Side-chain swaps in a minibinder against a DUF1990 domain-containing protein

A surface rich in arginine poses a mixed chemical problem: each side chain ends in a positive charge but has a hydrocarbon stem that can lie against nonpolar groups. The site on this DUF1990 domain-containing protein from Actinomycetota combines arginines with hydrophobic residues, mostly on helices. The binder is a 73-residue miniprotein with three helices and an acidic loop between the second and third. All structures and outcomes here are computed estimates, yet to be confirmed by experiment.

Target sequence: MMHAVESEERTDAPRPVVETSVEGGRRLASAYWREVERTTRGLVRVRHAPEGPALRALGTSLIKFGPPHIQAAEHRVSCRYPIEGGLLARRPGGSITFAQDGSVLISSISGFHPRLATLPVLYAHVQARIHAVVSRRYFARLVREGAT

Starting binder: QLKLTPVSRFFFNFFKNFFLSIYEAAGGPKISKTIKKMMVFTYIVYEDDDVDDLDDDDDEDDDLLLQRFLRAR

Modelled complex:
């Protein structure tokens, strides 16, 4: 029996890479979605819509997200997308969150319910590895672009 | 830093053997762009911890990474 998936990646940046504002939160998320497409070499595309982004591959929506919830405070900004469905989701629930806390960058999946019948053992390992690799490249790009 | 653990090595070898079989059955360099991208993505996920992104997602970058995939263990 598989419980909810949790996966978190962090890195220290030399300085904040976005403003602690709603627009800064949107920029954190946009950079991640572009990195998903880049790292997967276009196998996964992100369809953007007012109801939220969707990860699409092989003619189907793998994960559907709801609209972002952005919180901005003096030293922290976050952008959270609730997970609402898709082929790889057993049911709605959980979220993916991108945050900058001071100069710490965070990419976090919490409470995701994967569809057990498709890829139970393979999915748990492969999903965590993919999230880590995409997040590490996303952080590196944010830091590089922020330095210029 | 994403080091290749024994579990990750097992999955890399599983995927590599699967895609290599398709690559050889399709006549090597004539494989579809989709299969090439899957092989490159597998390499990025499992072997390419220190890749400097070439920034542009063009076919030359994929050809370089495909050659690295074919040589990886």
């Amino acid at each position: 029996m598989m419980h909810a998936v949790e996966s978190e990646e962090r890195t220290d940046a030399p300085r904040p890479v976005v403003e602690t504002s709603v627009e800064g939160g949107r920029r954190l998320a946009s950079a991640y979605w572009r990195e998903v497409e880049r790292t997967t070499r276009g196998l996964v595309r992100v369809r953007h819509a007012p109801e939220g982004p969707a990860l699409r591959a092989l003619g189907t929506s793998l994960i559907k997200f709801g609209p972002p919830h952005i919180q901005a405070a003096e030293h922290r900004v976050s952008c959270r997308y609730p997970i609402e469905g898709g082929l790889l989701a057993r049911r709605p629930g959980g979220s993916i969150t991108f945050a900058q806390d001071g100069s710490v960058l965070i990419s976090s999946i919490s409470g995701f319910h994967p569809r057990l019948a498709t890829l139970p053992v393979l999915y748990a390992h492969v999903q965590a590895r993919i999230h880590a690799v995409v997040s590490r490249r996303y952080f590196a790009r944010l830091v590089r672009e922020g330095a210029t | 830093q994403l080091k290749l653990t024994p579990v990750s090595r097992f999955f890399f070898n599983f995927f590599k053997n699967f895609f290599l079989s398709i690559y050889e059955a399709a006549g090597g360099p004539k494989i579809s762009k989709t299969i090439k991208k899957m092989m490159v993505f597998t390499y990025i996920v499992y072997e390419d911890d220190d890749v400097d992104d070439l920034d542009d997602d063009d076919d030359e970058d994929d050809d370089l990474l495909l050659q690295r995939f074919l040589r990886a263990r």

Each trial modifies the incumbent, the best design so far, which is initially the starting binder. Swapped residues always belong to the binder, and the partners they contact belong to the target.

Trial 1. The swaps are Val7 to Thr, Met38 to Pro, Asp49 to His and Asp53 to Asn. Val7 and Met38 rest against the target's His125 and Leu43, while the loop aspartates form salt bridges with Arg136 and Arg141, respectively. The variant's predicted grip is far looser than before, and the incumbent stays. No reliable binding mode emerges. Lost charge pairing may contribute, as may proline's disruption of backbone hydrogen bonding in helix 2.

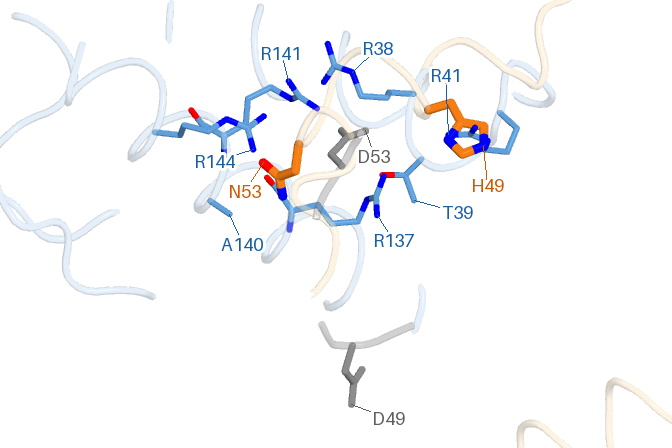
Asp49 to His and Asp53 to Asn, overlaid on the earlier pose near target Arg137, Arg141 and Arg144, with old side chains gray, new ones orange and target residues blue. Throughout, dashed lines are the polar contacts of just the one model drawn; a bond that most other predictions lack is treated as absent in the text.

Trial 2. Tyr46 goes to Glu and Asp55 to Glu. Tyr46, in helix 2, hydrogen-bonds to His125 and lies along Arg129; Asp55 pairs with Arg141 and Arg144. Set against the incumbent, the computed affinity comes out far behind, and both swaps are dropped. The variant cannot be placed with confidence. Although glutamate complements arginine in charge, it lacks the ring's flat surface, which may matter more here.

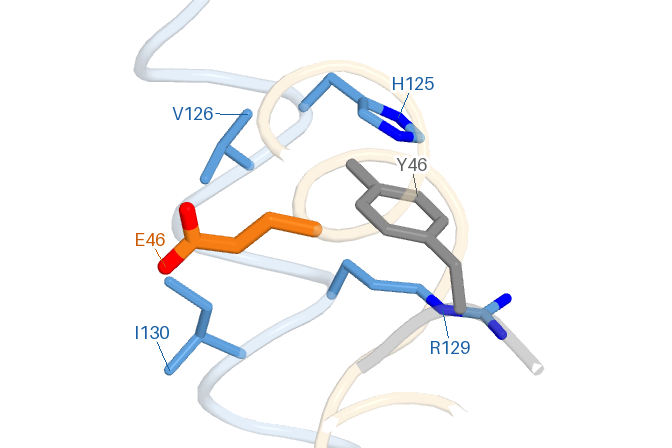
Tyr46 to Glu, overlaid on the earlier pose beside target His125 and Arg129.

Trial 3. This trial combines Lys3 to Gln, Phe41 to Tyr, Tyr46 to Trp and Asp61 to Gln. The Lys3 backbone link and Tyr46 both involve Arg129, and Asp61 grazes Arg41. Binder Phe41 sits against target Thr39, Thr40, Leu43 and Ile130. The prediction for these swaps: binding sharply down, with the incumbent retained. The complex is too uncertain to interpret, though both enlarged aromatic side chains could crowd their sites.

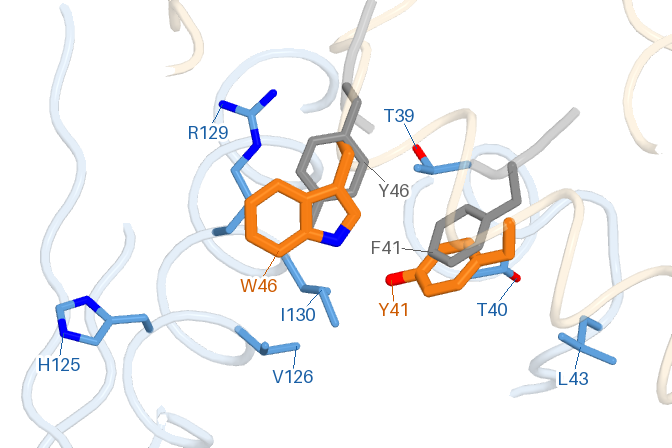
Phe41 to Tyr and Tyr46 to Trp, with target Thr39, Thr40, Leu43, His125, Arg129 and Ile130.

Trial 4. The swaps are Val7 to Leu, Val45 to Ala and Asp56 to Pro. Val7 contacts His125, Val45 meets Arg129 and Ile130, and Asp56 has no lasting partner. Compared with the incumbent, the combination produces tighter predicted binding and takes its place. The pose shifts. Leu7 only brushes His125 and Ala45 keeps just the backbone hydrogen bond to Arg129, but Pro56 settles against Arg137, Ala140 and Arg141, with a backbone hydrogen bond to Arg144. Proline may stiffen the loop while supplying nonpolar surface, although its effect is not isolated.

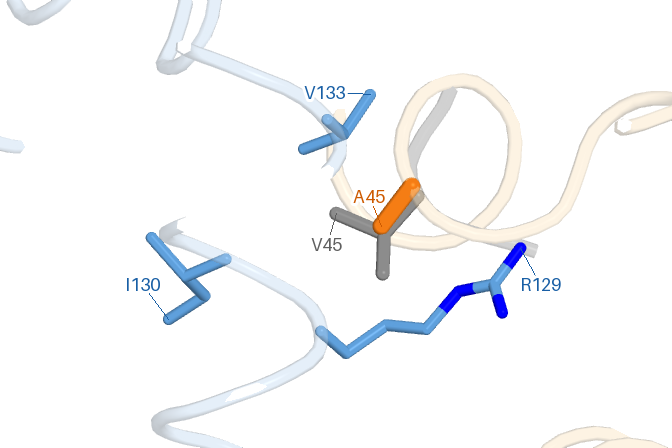
Val45 to Ala, with target Arg129, Ile130 and Val133.

Trial 5. Tyr46 goes to Leu, Asp49 to Asn, Leu54 to Phe and Asp55 to Val. Tyr46 engages His125 and Arg129, Asp49 bridges Arg129 and Arg136, Leu54 lies against Arg136, Arg137 and Ala140, and Asp55 pairs with Arg144. The modelled grip is much looser, so nothing carries forward. No dependable pose is found. Neutralizing acids that face arginines is a plausible cause, as is removing the ring at position 46.

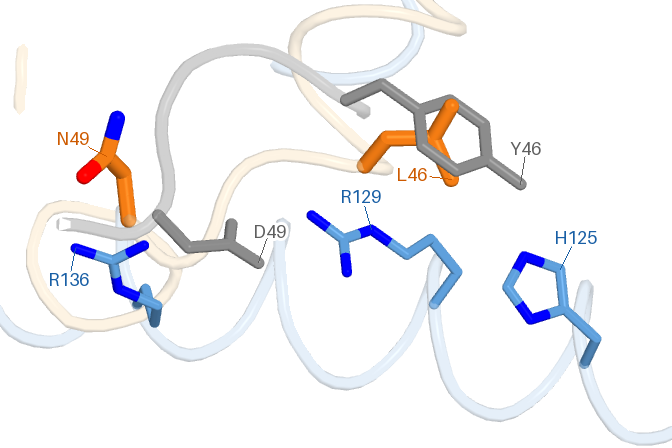
Tyr46 to Leu and Asp49 to Asn, overlaid on the earlier pose with target His125, Arg129 and Arg136.

Trial 6. The swaps are Leu4 to Phe, Met38 to Arg, Asp55 to Glu and Asp62 to Glu. Leu4 skims Arg129, Met38 covers Leu43, and the aspartates pair with Arg144 and Arg41, respectively. Predicted affinity falls well behind that of the incumbent, which remains. The binding mode is unresolved. The new arginine puts positive charge beside a hydrophobic partner on a cationic surface, and the longer acids may misplace their carboxylates.

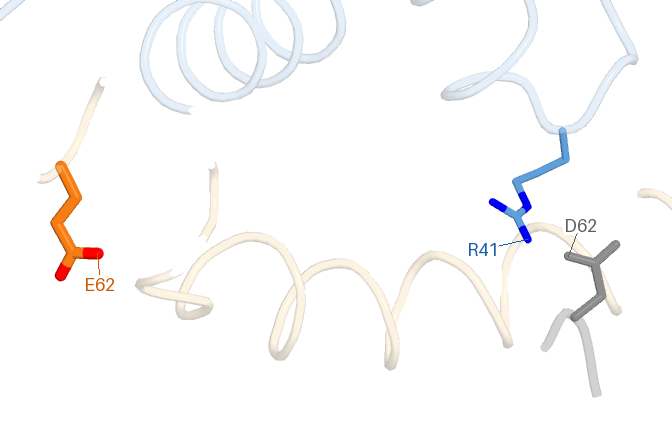
Asp62 to Glu, overlaid on the earlier pose beside target Arg41.

Trial 7. Phe41 goes to Ser, Ala45 to Gln, Asp48 to Gln and Asp55 to Ile. Phe41 contacts Thr39, Thr40 and Ile130, Ala45 has a backbone hydrogen bond to Arg129, Asp48 has no regular partner, and Asp55 pairs with Arg144. The computed result: binding steeply down, and the swaps are discarded. No trustworthy complex forms in the model. Serine probably leaves the phenylalanine's site unfilled, and isoleucine cannot make a salt bridge.

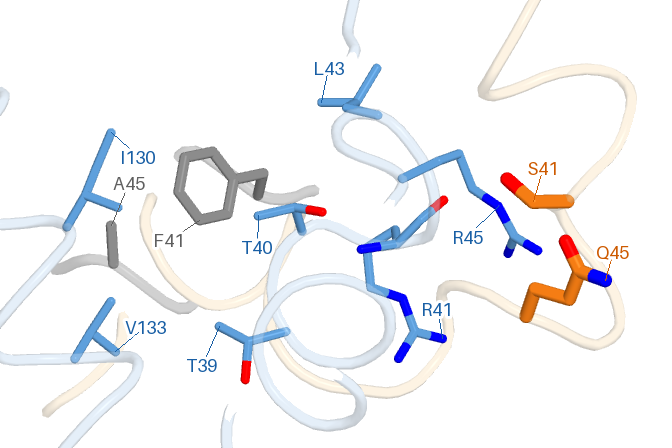
Phe41 to Ser and Ala45 to Gln, overlaid on the earlier pose with target Thr39, Thr40, Leu43 and Ile130.

Trial 8. The swaps are Leu4 to Met, Ser8 to Asp, Ala45 to Val and Leu54 to Asp. Leu4 grazes Arg129, Ser8 and Ala45 hydrogen-bond to it, and Leu54 rests against Arg136, Arg137 and Ala140. Together they produce tighter predicted binding, giving a new incumbent. In a shifted pose, Met4 lies against Arg129, and Asp8 forms a salt bridge with it and a hydrogen bond to His125. Val45 regains Ile130, and Asp54 pairs with Arg141. These gains plausibly outweigh the loss of the binder's Tyr46 hydrogen bond to His125, Asp55 salt bridge and Phe15 contact with Val126.

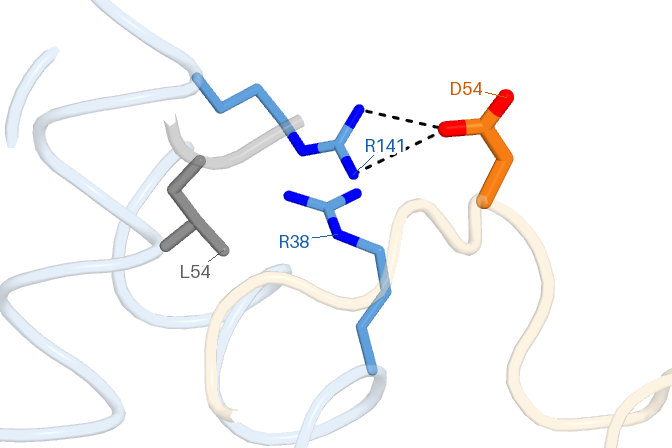
Leu54 to Asp, with the old binder overlaid on the new pose near target Arg38 and Arg141.

Trial 9. Helix 2 receives Lys37 to Gln, Ile44 to Val and Tyr46 to Phe. Lys37 contacts Arg41 and Leu43, Ile44 lies against Arg41 and Arg137, and Tyr46 against Arg129. The expected grip is looser, and the incumbent holds. Gln37 keeps a hydrogen bond to the Arg41 backbone but no longer packs with that residue, Val44 makes only glancing contacts, and Phe46 stays on Arg129. Reduced nonpolar contact around target Arg41 is a likely explanation.

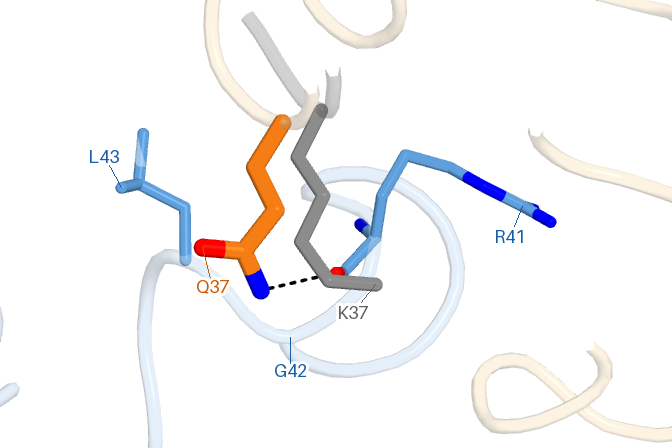
Lys37 to Gln, with target Arg41, Gly42 and Leu43.

Trial 10. The swaps are Gln1 to Arg, Leu7 to Glu and Asp55 to Glu. Gln1 has a backbone hydrogen bond to Arg136, Leu7 leans on His125, and Asp55 now only brushes Arg41. The modelled affinity comes out far behind, and the variant is set aside. Its placement is uncertain. Arginine near target Arg136 may be repelled, and glutamate may be a poor substitute for leucine against the histidine ring.

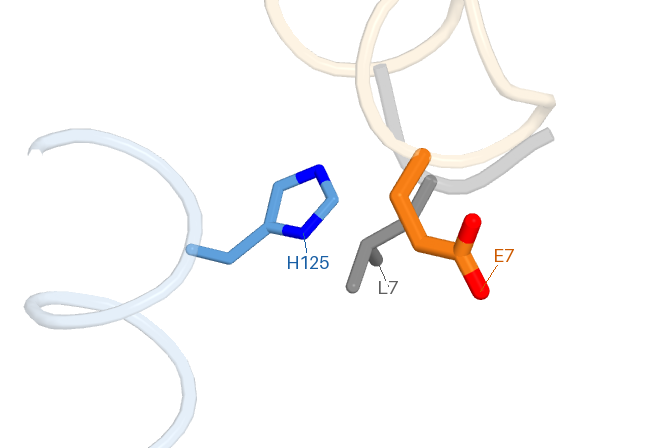
Leu7 to Glu, overlaid on the earlier pose beside target His125.

Trial 11. Asp58 in the loop goes to Asn, and Asp61 in helix 3 goes to Val; both have only marginal contact with Arg41. The prediction for the pair: binding up, making this the incumbent. The new residues are equally peripheral, while binder Phe15 recovers Val126 and Met4 loosens from Arg129. The contacts do not clearly explain the gain. Thinning the acidic stretch may ease repulsion within the binder.

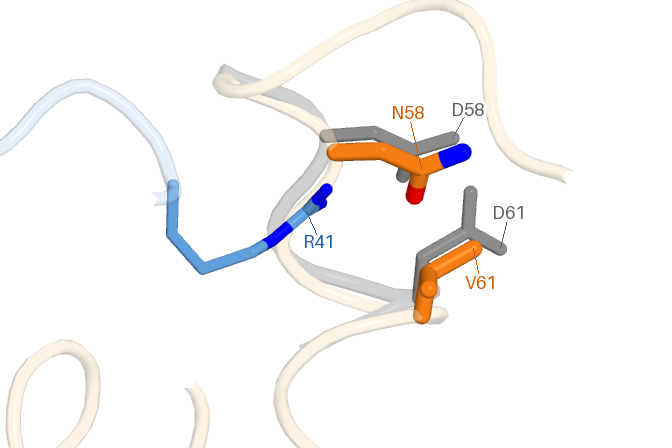
Asp58 to Asn and Asp61 to Val, with target Arg41.

Trial 12. The swaps are Leu2 to Glu, Leu7 to Thr, Lys37 to Trp and Tyr46 to Asp. Leu2 nestles among Arg129, Ala132, Val133 and Arg136; the others contact His125, the Arg41 and Leu43 pair, and Arg129, respectively. They produce much looser predicted binding and are not kept. No credible pose results. Acids at positions 2 and 46 would replace surfaces that cover nonpolar atoms, a cost that nearby arginines may not repay.

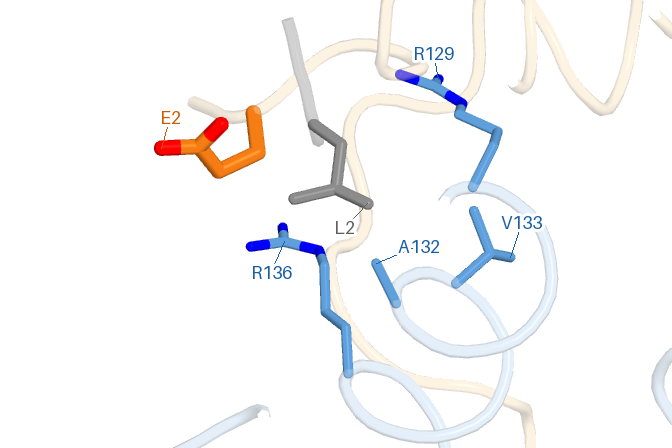
Leu2 to Glu, overlaid on the earlier pose among target Arg129, Ala132, Val133 and Arg136.

Trial 13. Leu7 goes to Lys, Asp50 to Pro and Asp57 to Glu. Leu7 contacts His125, Asp50 skims Arg137, and Asp57 forms a salt bridge with target Arg45. The computed grip is looser, leaving the incumbent in place. Lys7 still meets His125, but Pro50 has no consistent partner and Glu57 loses the salt bridge. Binder Asp48 takes over Arg136 from Asp49, which also leaves Val133. The loop may depend on precise carboxylate placement as well as charge.

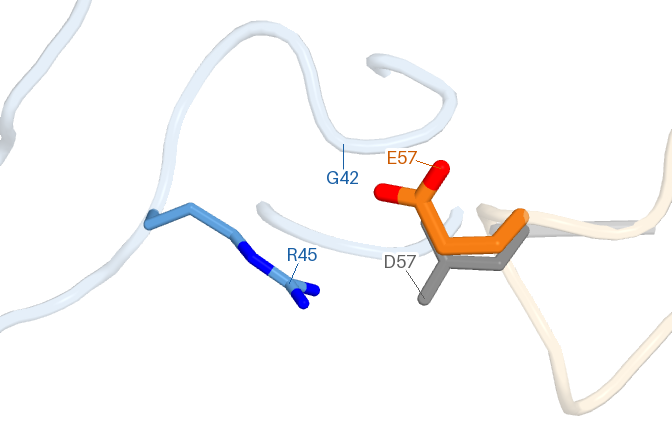
Asp57 to Glu, with target Gly42 and Arg45.

Trial 14. The swaps are Lys3 to Pro, Tyr46 to Phe and Gln67 to Glu. Lys3 has a backbone hydrogen bond to Arg129, Tyr46 lies along the same arginine, and Gln67 has no stable target contact. Predicted affinity comes out about even, and the incumbent is kept. Pro3 preserves the hydrogen bond, Phe46 preserves the ring contact, and Glu67 remains unengaged, though some packing elsewhere lapses. The tyrosine hydroxyl appears dispensable in this pose, which points toward the other swaps as the cause in trial 9.

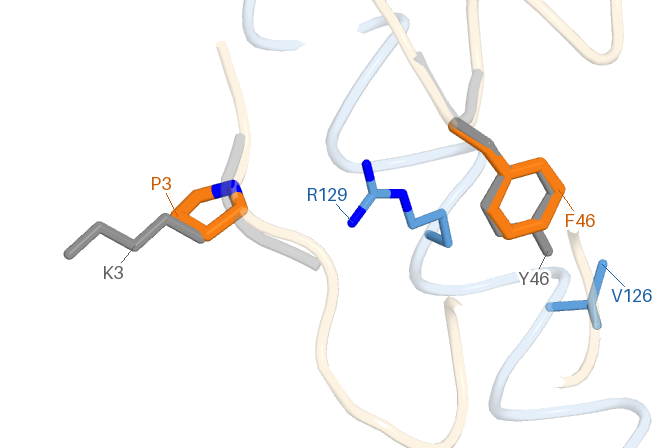
Tyr46 to Phe and Lys3 to Pro, with target Val126 and Arg129.

Trial 15. Phe15 and Ile44 each go to Val. Phe15, in helix 1, contacts Val126, while Ile44 lies against Arg41 and Arg137. The modelled result: binding far down, and neither swap is adopted. Val15 no longer reaches the target steadily, Val44 merely grazes it, and binder Phe41 loses Thr39, as in trial 9. Both valines seem too short, although their separate costs are unknown.

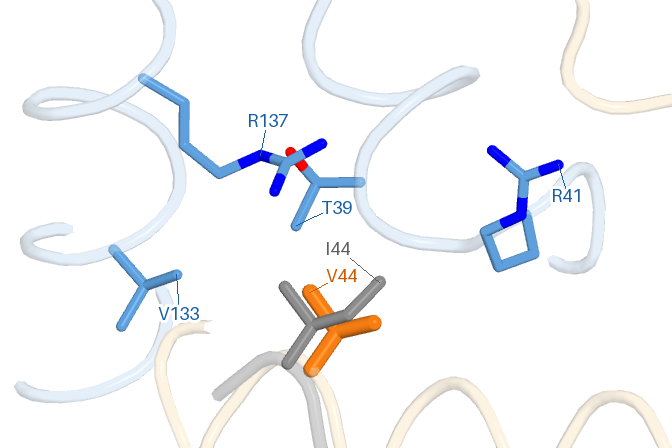
Ile44 to Val, with target Thr39, Arg41, Val133 and Arg137.

Trial 16. The swaps are Phe41 to Glu and Asp55 to Arg. Phe41 occupies the patch formed by Thr39, Thr40 and Ile130, and Asp55 has a backbone hydrogen bond to target Arg41. The pair produces far looser predicted binding, so the incumbent stands. The model offers no firm pose. Burying a carboxylate against Ile130 and bringing positive charge toward Arg41 are both likely liabilities.

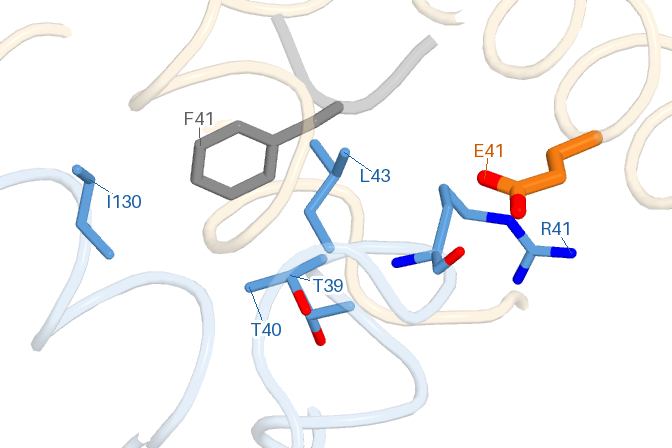
Phe41 to Glu, overlaid on the earlier pose with target Thr39, Thr40, Leu43 and Ile130.

Trial 17. Met4 goes to Leu, Val51 to Asp and Pro56 to Asp. Met4 brushes Arg129, Val51 has a backbone hydrogen bond to Arg137, and Pro56 now rests against target Glu37, Arg38 and Arg41. The predicted grip is looser, and the swaps are rejected. Leu4 remains marginal, Asp51 has no persistent partner, and Asp56 makes only a backbone hydrogen bond to Arg41. As trial 11 also suggests, more acid is not necessarily helpful, and the loop may miss proline's shape and rigidity.

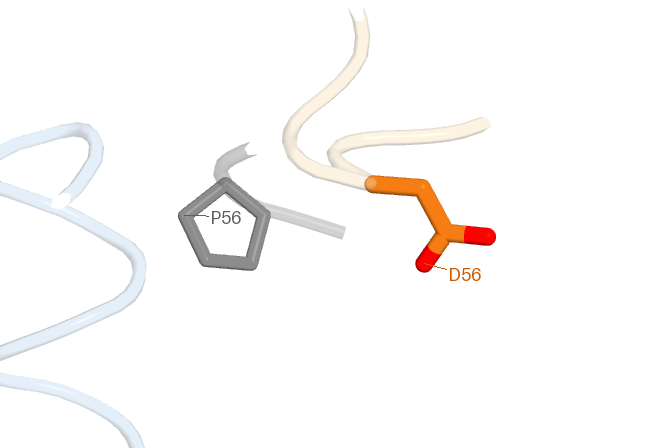
Pro56 to Asp, with the old binder overlaid on the new pose and no target residue near enough to be drawn.

The best design overall is that of trial 11, which is predicted to bind far better than the start, with a confidently modelled interface. It carries Leu4 to Met, Val7 to Leu, Ser8 to Asp, Leu54 to Asp, Asp56 to Pro, Asp58 to Asn and Asp61 to Val; position 45 has returned to valine.

Final binder: QLKMTPLDRFFFNFFKNFFLSIYEAAGGPKISKTIKKMMVFTYIVYEDDDVDDDDPDNDEVDDLLLQRFLRAR

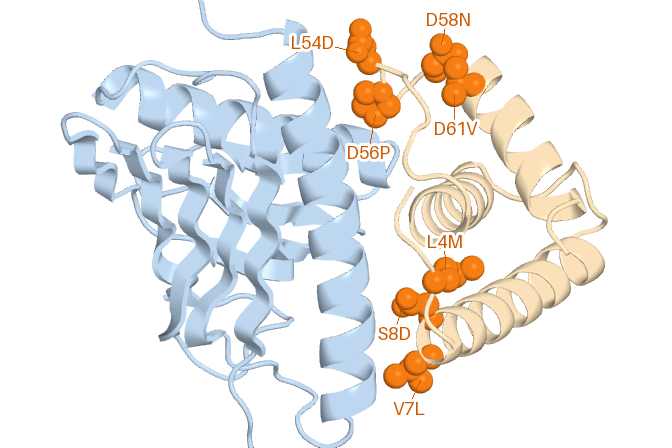
The final complex, with the target pale blue, the binder pale orange and side chains that differ from the start shown as orange spheres.

The predictions favor a hydrophobic center with well-placed acids around it, though every trial combines swaps and individual preferences remain inferences. On the binder, Leu2, Leu7, Phe11 and Phe15 cover the target helix from Leu122 to Arg136. Helix 2 supplies Phe41 against Thr39, Thr40 and Ile130, Val45 against Ile130, and Met38 against Leu43. The target's arginines also appear to want packing partners: the long side chains of Lys37 and Ile44 for Arg41, and tyrosine or phenylalanine at position 46 for Arg129.

Aspartate is favored where it reaches an arginine: binder position 8 for Arg129, 49 for Arg136, 52 for Arg141 and Arg144, 54 for Arg141, 53 and 62 for Arg41, and 57 for Arg45. Proline suits position 56, and neutral residues suit 58 and 61. The predictions discourage shrinking Phe15 and Ile44, placing acids at the packing positions, adding arginine opposite this cationic surface, and assuming that glutamate can stand in for aspartate. Asp55 is also best retained, since every variant that replaces it is predicted to bind far more weakly.